# Reading a minibinder's interface with a DUF222 protein

The starting design is a helical minibinder of 92 residues that rests mainly on its first and third helices. Its target is a DUF222 domain-containing protein from Frankiaceae, possibly a single domain of it. All the complexes described here are computer models, and the binding outcomes are predictions drawn from them, not measurements.

Target sequence: MKDVDEQVAHLAAVDPAELPDGELAMLMTDVRRLVDATDACWVRLLAEFDRRGLWRRDGTRSAAAWLRRECRLVHPSTTAALLVASVLRVLPVTAEAFRVGSISFEHVRAIAPAAEGGRVDLVRNADPIFARAALWMNPRQMGNVVRTWIRLTETEHPEPAAPAENSAPAENSAPAERLEPPEGAPRGP

Starting binder sequence: SEKEKKAIRDLFDNHKDDAPDSLRDFAKRKHKDAKKNGEKPSFPLKDIDKMSRDELYKMFKDFMKGLLRAAIKKSSKDKKKRDEALKAIDDL

Structure prediction before any mutation:
């Protein structure tokens, strides 16, 4: 913890106007990578905090209210964080990609509508496909793909799971797999 | 099926302007990462640089079609709905 505090103080003392171009670009991207990693850690902590209901022990009405007070987050940020935390519990491939920093908080947020309502079982089967796509798409593209998938798979009646559909073979030669290197998420500019 | 085709057209139209840049940016990031790690690039940057914006947009659409097909096959319980969606993708 002390080393973290020292590194934060060092970063706070940086004057970006004095950095050479290459050093500025490198530091900016390295700091963004650190932000993404701490977001992943924080959301995992939030998921457990919410599961335990620890916000109730303070007499707070909701986890969101607790976050707004204690972490000074605006309402849209608290809603997004809790949504992402809940999605990561049900999409393990996406959750692992997020935990290791391969995809960002905003990618998981973009996938989240796929898991709403009675859709969790359907999206769990597509979890590896969405996680792999998030490695090369930006979050806006990911969100639009997810919304399109929802529209294309929408049913007007609840139906029991058919046994034959649960045994579908793994997708062969999906084009997205050819573009997904073993390395993690793309870095921002 | 026309409703489904419209949804897919809207997806493509929403990204017509940013798709070519996104693919170039992705290719550049993969080349930068490979160089940083001392590895050979796995994606040819020269081929991406030579492609027109229309060609990159077509490549983007092809990747999106492949993605949607795979996700629909894995996650649709309604065979009729699945086949209609797959046909809509194939028609575009």
């Amino acid at each position: 913890m002390k080393d973290v505090d020292e590194q934060v103080a060092h970063l706070a003392a940086v004057d970006p106007a004095e950095l050479p171009d290459g050093e500025l670009a490198m530091l900016m991207t390295d700091v963004r990578r650190l932000v993404d990693a701490t977001d992943a850690c924080w959301v995992r902590l939030l998921a457990e905090f919410d599961r335990r209901g620890l916000w109730r022990r303070d007499g707070t009405r909701s986890a969101a209210a607790w976050l707004r007070r204690e972490c000074r987050l605006v309402h849209p940020s608290t809603t997004a964080a809790l949504l992402v935390a809940s999605v990561l519990r049900v999409l393990p491939v996406t959750a692992e990609a997020f935990r290791v920093g391969s995809i960002s908080f905003e990618h998981v947020r973009a996938i989240a509508p796929a898991a709403e309502g009675g859709r969790v079982d359907l999206v769990r089967n597509a979890d590896p496909i969405f996680a792999r796509a998030a490695l090369w798409m930006n979050p806006r593209q990911m969100g639009n793909v997810v919304r399109t998938w929802i529209r294309l798979t929408e049913t007007e009646h609840p139906e029991p799971a058919a046994p034959a559909e649960n045994s579908a073979p793994a997708e062969n030669s999906a084009p997205a797999e050819r573009l997904e290197p073993p390395e993690g998420a793309p870095r921002g500019p | 099926s026309e409703k489904e085709k419209k949804a897919i057209r809207d997806l493509f139209d929403n990204h017509k302007d940013d798709a070519p840049d996104s693919l170039r940016d992705f290719a550049k990031r993969k080349h930068k990462d490979a160089k940083k790690n001392g590895e050979k690039p796995s994606f040819p940057l020269k081929d991406i640089d030579k492609m027109s914006r229309d060609e990159l947009y077509k490549m983007f659409k092809d990747f999106m079609k492949g993605l949607l097909r795979a996700a629909i096959k894995k996650s649709s319980k309604d065979k009729k709905k699945r086949d209609e969606a797959l046909k809509a993708i194939d028609d575009l």

Binder helix 3 lays mostly nonpolar side chains against the target's Ile129, Ala133, Trp136, Met137, Val145 and Trp149. Helix 1 runs from the target's Leu152 to Trp136, making polar contacts with Arg140, Gln141 and Asn144 on the way. The loop after helix 3 reaches the target's Leu122, and helix 4 touches Leu152.

Each variant is made from, and compared with, the best design so far, called the reference. Mutations are always in the binder, and every residue numbered above 100 belongs to the target.

## Helix 3 and its neighbors

Problem: Binder Leu68, in helix 3, sits against the target's Thr148 and Trp149, while Lys79 in helix 4 has no lasting target contact. How does L68Y/K79L compare with the starting design?

Solution: It is predicted to bind far worse. Tyr68 reaches Val145 and Leu152 as well and hydrogen bonds to the Val145 backbone, while Leu79 stays off the target. The binder shifts, gaining contacts with Arg151 and Trp136, but His15 no longer lies against Arg140, nor Ser75 against Leu122. The ring may fit only by displacing the binder, although a cost from K79L cannot be excluded.

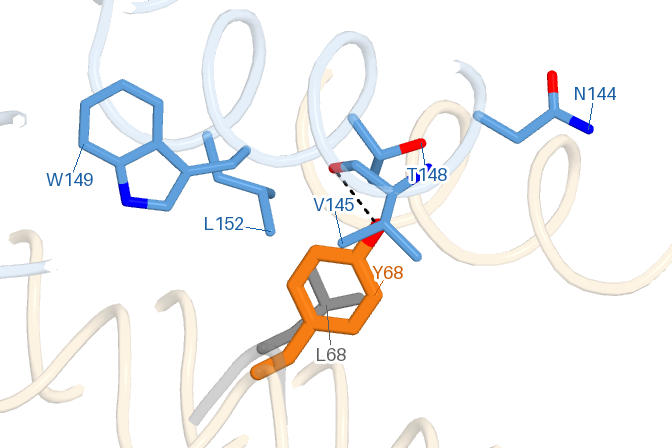
L68Y beside the target's Val145, Thr148, Trp149 and Leu152, with the old side chain in gray, the new one in orange and target residues in blue. These views use one predicted model apiece and draw its polar contacts as dashes; the description keeps to bonds found in a majority of the models.

Problem: Binder Lys36, in helix 1, makes no regular contact, and Leu67 in helix 3 nestles among Ile129, Ala133 and Val145. What does K36Q/L67H do?

Solution: Predicted binding is far worse, and the model cannot place the binder reliably. Histidine is the likelier cause, since its polar ring would find few hydrogen-bond partners among these nonpolar side chains.

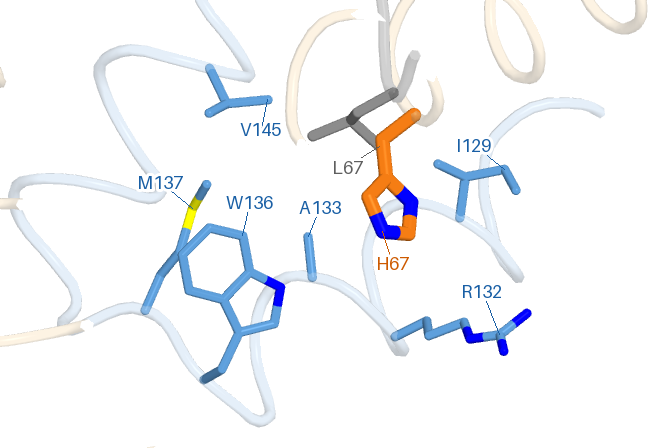
L67H with the target's Ile129, Ala133, Trp136, Met137 and Val145.

Problem: Binder Ser22, in helix 1, hydrogen bonds to Gln141, and Leu68 meets Thr148 and Trp149. What follows from S22A/L68M?

Solution: This variant is predicted to bind far worse, with no dependable binding arrangement. Alanine lacks serine's hydroxyl, and methionine may fill the space less snugly than branched leucine. Either change could be responsible.

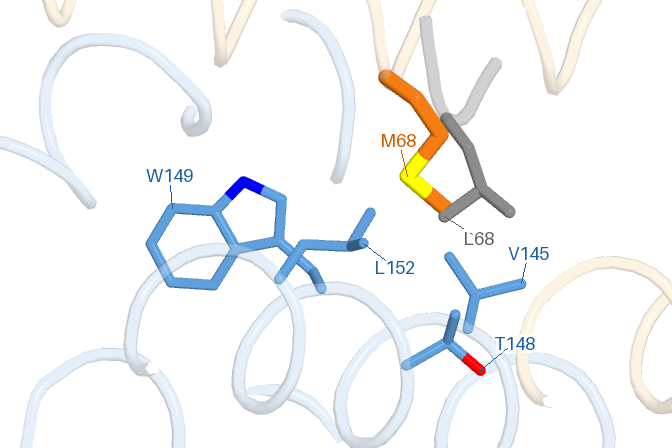
L68M near the target's Val145, Thr148, Trp149 and Leu152.

Problem: Binder Lys74, late in helix 3, touches Ile129 and Asn125 and forms a backbone hydrogen bond to the latter. Ala85 in helix 4 touches Leu152. How does K74P/A85E fare?

Solution: The prediction is for far worse binding, and the binder's position becomes uncertain. Proline has no backbone NH and tends to disrupt helices, while glutamate brings a charge beside a leucine. Both are plausible liabilities.

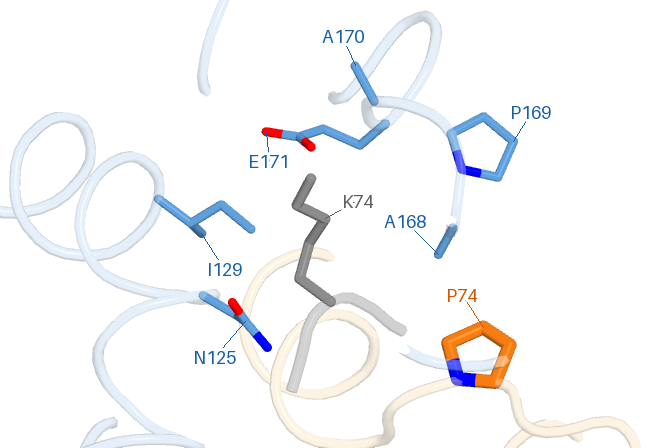
K74P, laid onto the earlier design's pose, near the target's Asn125 and Ile129.

Problem: Binder Phe60 and Phe63, in helix 3, both lean on Trp136. What is the effect of F60L/F63I?

Solution: The variant is predicted to bind far worse and yields no trustworthy complex. The replacements are still hydrophobic, but they are smaller and lack a flat face. Removing both rings probably weakens packing against the tryptophan, or within the binder itself.

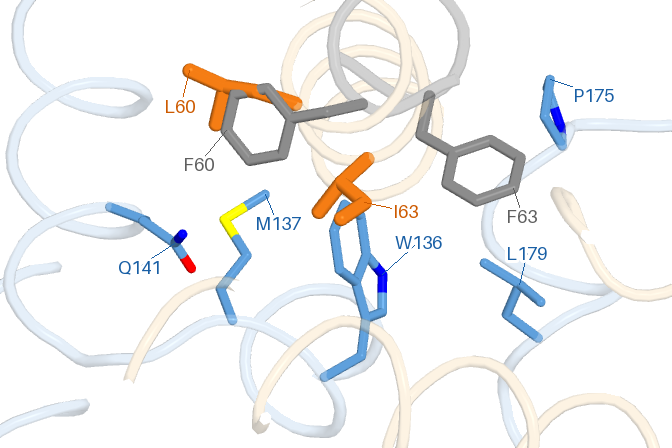
F60L/F63I, laid onto the earlier design's pose, beside the target's Trp136, Met137 and Gln141.

Problem: Binder Leu67 contacts Ile129, Ala133 and Val145, and Lys77, in the loop after helix 3, contacts Leu122. What happens with L67Y/K77R?

Solution: Binding is predicted to be far worse, without a well-defined pose. Arginine keeps lysine's charge, so suspicion falls mainly on tyrosine. Together with the histidine variant, this suggests that polar rings suit position 67 poorly.

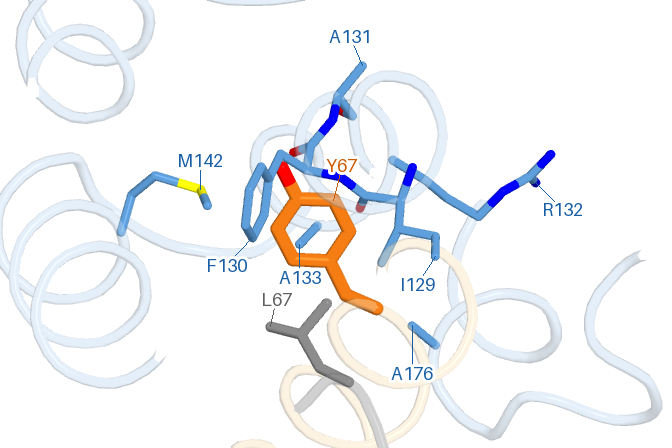
L67Y, laid onto the earlier design's pose, near the target's Ile129, Phe130 and Ala133.

## The margins of the contact surface

Problem: Neither binder Gly66, in helix 3, nor Ser76, in the following loop, keeps in contact with the target. How does G66W/S76Y compare?

Solution: It is predicted to bind worse. Tyr76 settles against Leu122 and Thr153, Trp66 finds no stable partner, and the binder moves. The added bulk may disturb the fit, but the contacts alone do not explain the loss.

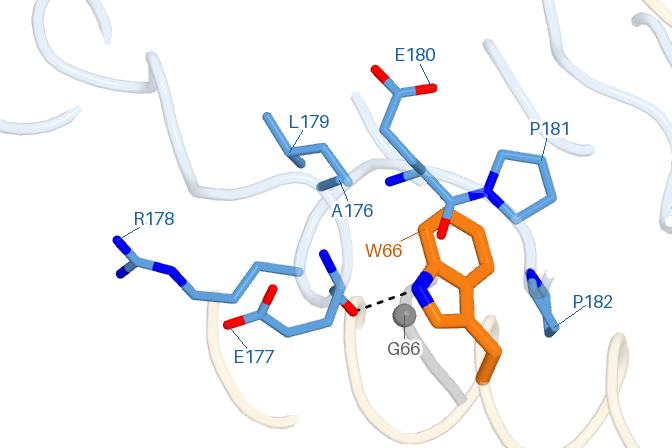
G66W with the target's stretch from Ala176 to Pro182.

Problem: Binder Phe26, in helix 1, rests on Trp136, and Lys74 contacts Asn125 and Ile129. What does F26D/K74A do?

Solution: This variant is predicted to bind better and becomes the reference. Asp26 only grazes Leu135 and Trp136. Ala74 gives up Ile129 but keeps Asn125, including the backbone hydrogen bond. As the pose adjusts, binder Ala71 also leaves Ile129, Ile89 reaches Leu152, and Lys30 meets Trp136 and hydrogen bonds to the Leu135 backbone. Smaller side chains may let the binder seat more comfortably, and alanine favors a helix, but neither mutation can be credited alone.

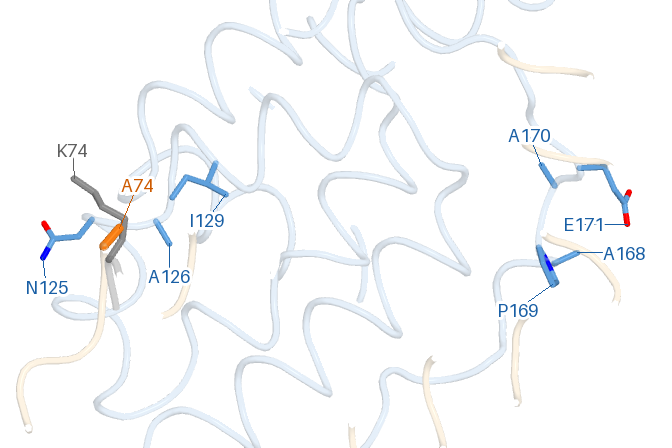
K74A near the target's Asn125, Ala126 and Ile129.

Problem: Binder Met59, in helix 3, has no persistent target contact, and Ala85 lies against Leu152. What is expected of M59A/A85K?

Solution: It is predicted to bind far worse than the new reference. Ala59 stays clear of the target, while Lys85 forms a salt bridge with Glu156 and hydrogen bonds to the Leu152 backbone. Binder Lys81 also reaches Glu156. However, the pose shifts, and packing is lost between His15 and Arg140, Lys77 and Leu122, and Ile89 and Leu152. The new polar contacts may come at the expense of the wider fit.

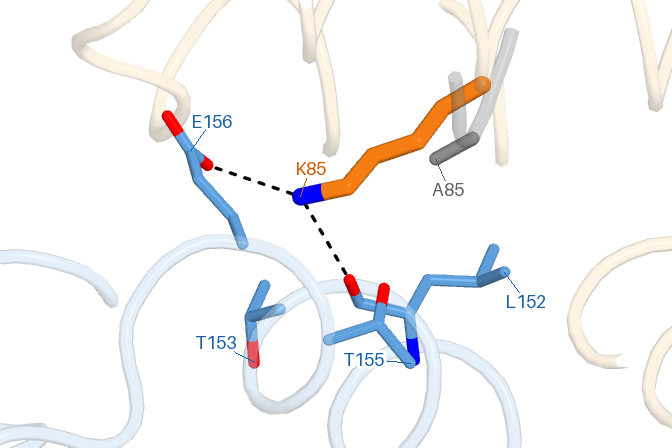
A85K with the target's Leu152, Thr153, Thr155 and Glu156.

Problem: Binder Ala70, in helix 3, touches Ile129, and Ala85 touches Leu152. How does A70L/A85L fare?

Solution: The model predicts worse binding. Each leucine keeps the alanine's partner without adding another, and the binder shifts so that Lys77 leaves Leu122 and Ile89 leaves Leu152. Larger side chains may act as spacers here. Every variant that enlarges Ala85 has lost ground, though always with a second mutation present.

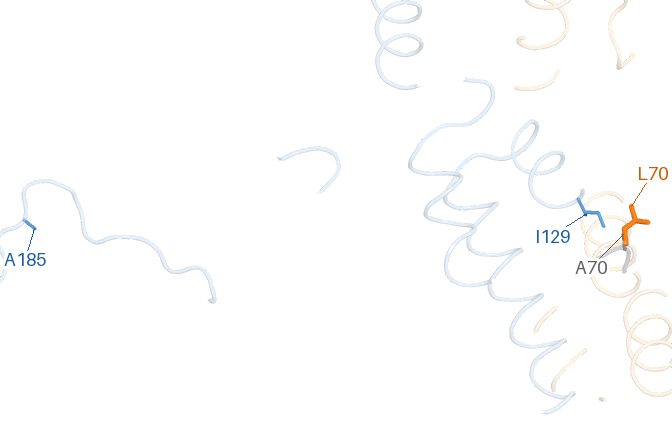
A70L beside the target's Ile129.

## Along helix 1

Problem: Binder Glu4 lies against Leu152. Farther along helix 1, Lys30 contacts Trp136 and hydrogen bonds to the Leu135 backbone. What results from E4Y/K30H?

Solution: Predicted binding is better, and this variant becomes the reference, carrying F26D/K74A with it. Tyr4 stays on Leu152 and His30 on Trp136, while binder Arg29 takes over the hydrogen bond to Leu135. Rings probably suit these hydrophobic partners better than charged side chains do, although the two contributions cannot be separated.

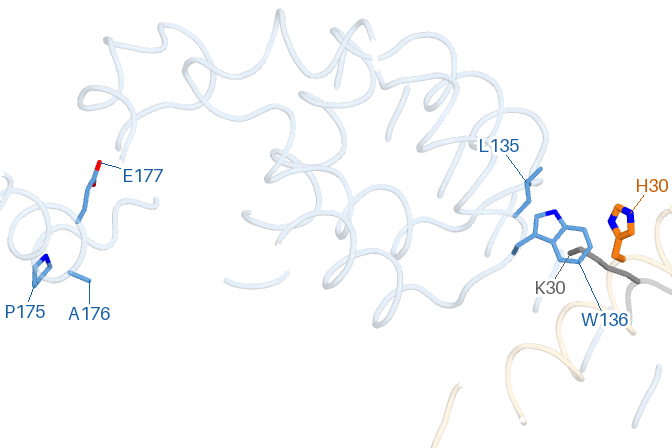
K30H beside the target's Leu135 and Trp136.

Problem: Binder Leu11, in helix 1, fits against Asn144, Val145 and Thr148, and Lys77 touches Leu122. How does L11Q/K77R compare?

Solution: The variant is predicted to bind far worse. Gln11 hydrogen bonds to Thr148 but loses leucine's packing. Arg77 keeps Leu122 and adds a backbone hydrogen bond with Glu156. The binder shifts, making some new contacts while Ala7 leaves Arg151 and both Asn14 and His15 lose contacts with Arg140. Leu11 probably anchors helix 1, but K77R, now present in two poor variants, may contribute.

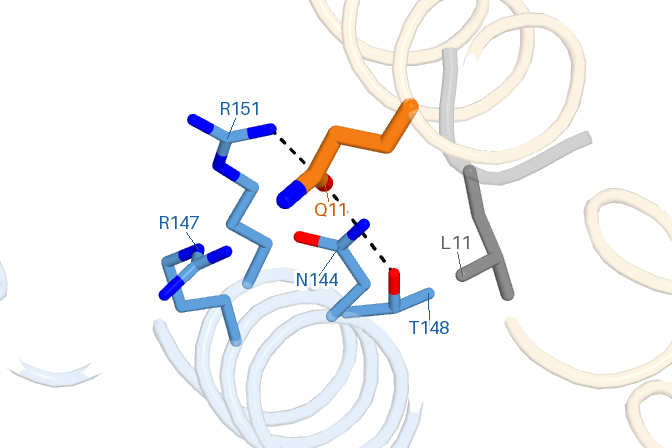
L11Q, with the old binder laid onto the new pose, near the target's Asn144, Thr148 and Arg151.

Problem: Binder Asn14, in helix 1, has a backbone hydrogen bond with Arg140, and Ser76 has no consistent partner. What does N14M/S76T do?

Solution: It is predicted to bind about as well, so the reference stays. Met14 trades the hydrogen bond for packing against Asn144, Thr76 brushes Thr153, and Lys77 loses Leu122. Small gains and losses may cancel.

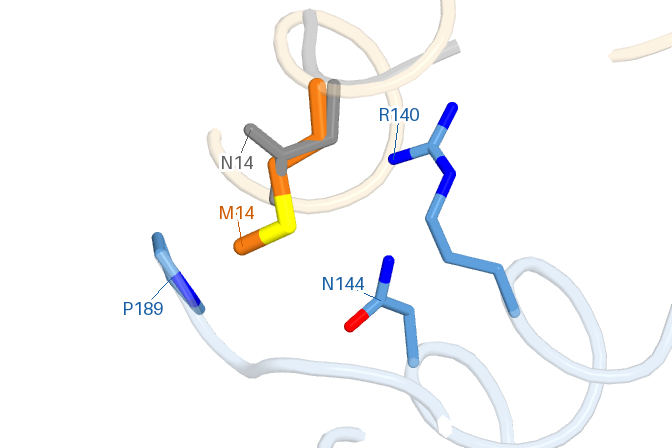
N14M with the target's Arg140 and Asn144.

## The nonpolar face under helix 3

Problem: Binder Leu68 now contacts Thr148, Trp149 and Leu152. Ser75, at the end of helix 3, touches Leu122 and Trp149 and hydrogen bonds to the tryptophan. What follows from L68Y/S75Y?

Solution: Far worse binding is predicted, and no reliable pose emerges. Tyrosine at position 68 has now accompanied a large loss twice. A ring at position 75 could add crowding and displace the hydrogen bond that the small serine makes.

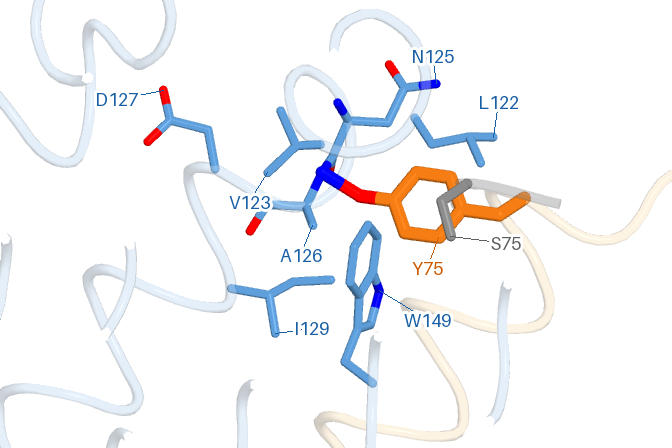
S75Y near the target's Leu122, Ala126 and Trp149.

Problem: Binder Met59 remains off the target, while Phe63 now meets Ala133, Trp136 and Met137. How does M59A/F63M fare?

Solution: Predicted binding is essentially unchanged, and the reference is kept. Ala59 makes no lasting contact, and Met63 retains only Trp136. A ring at position 63 therefore seems dispensable, at least with Phe60 present. The tolerance of M59A also points to A85K as the likelier cause of the loss in M59A/A85K.

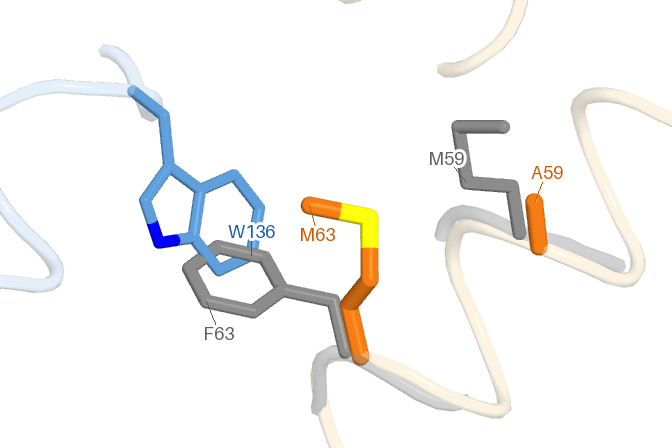
F63M/M59A, with the old binder laid onto the new pose, beside the target's Trp136.

Problem: Binder Leu67 sits among Ile129, Ala133 and Val145, and Ala70 touches Ile129. What is the effect of L67M/A70S?

Solution: The variant is predicted to bind about the same and does not replace the reference. Both new residues keep the old partners, while binder Leu23 gains Trp136 and Leu68 loses Leu152. Flexible, nonpolar methionine can probably adapt where histidine and tyrosine cannot, and serine stays close to alanine in size.

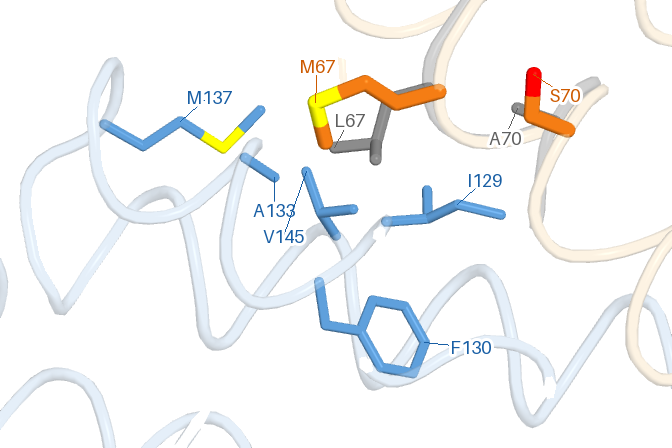
L67M/A70S with the target's Ile129, Phe130, Ala133, Met137 and Val145.

## What the target asks of a binder

The best design overall carries E4Y/F26D/K30H/K74A. It is predicted to bind far better than the starting design, and its interface is modeled with confidence.

Final binder sequence: SEKYKKAIRDLFDNHKDDAPDSLRDDAKRHHKDAKKNGEKPSFPLKDIDKMSRDELYKMFKDFMKGLLRAAIKASSKDKKKRDEALKAIDDL

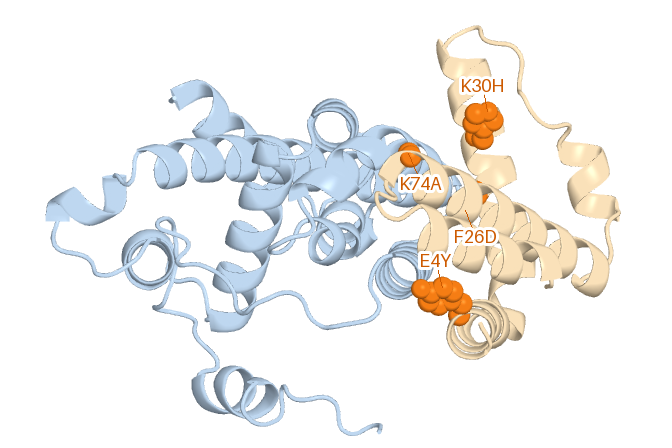
The whole final complex, with the target in pale blue, the binder in pale orange and the side chains that differ from the start as orange spheres.

The predictions favor a nonpolar center built on binder Leu11, Met64, Leu67 and Leu68, covering the target's surface from Ile129 through Val145 to Trp149. Position 67 accepts leucine or methionine, while positions 11 and 68 fare best as leucine. Phe63 can become methionine, but replacing both Phe60 and Phe63 with branched side chains is disfavored.

Around this center, the favored design pairs Tyr4 with the target's Leu152, and Asp26 and His30 with Trp136. It keeps small residues at binder positions 70, 74, 75 and 85. It also preserves polar links from binder His15 and Asp18 to Arg140, Ser22 to Gln141, Arg29 to the Leu135 backbone and Ser75 to Trp149.

Since the mutations came in pairs, these assignments are inferences. The predictions argue against polar side chains or polar rings in the center, proline in helix 3, and extra bulk at position 85. They favor preserving the fit of the whole binder over adding a hydrogen bond or salt bridge that pulls other contacts apart.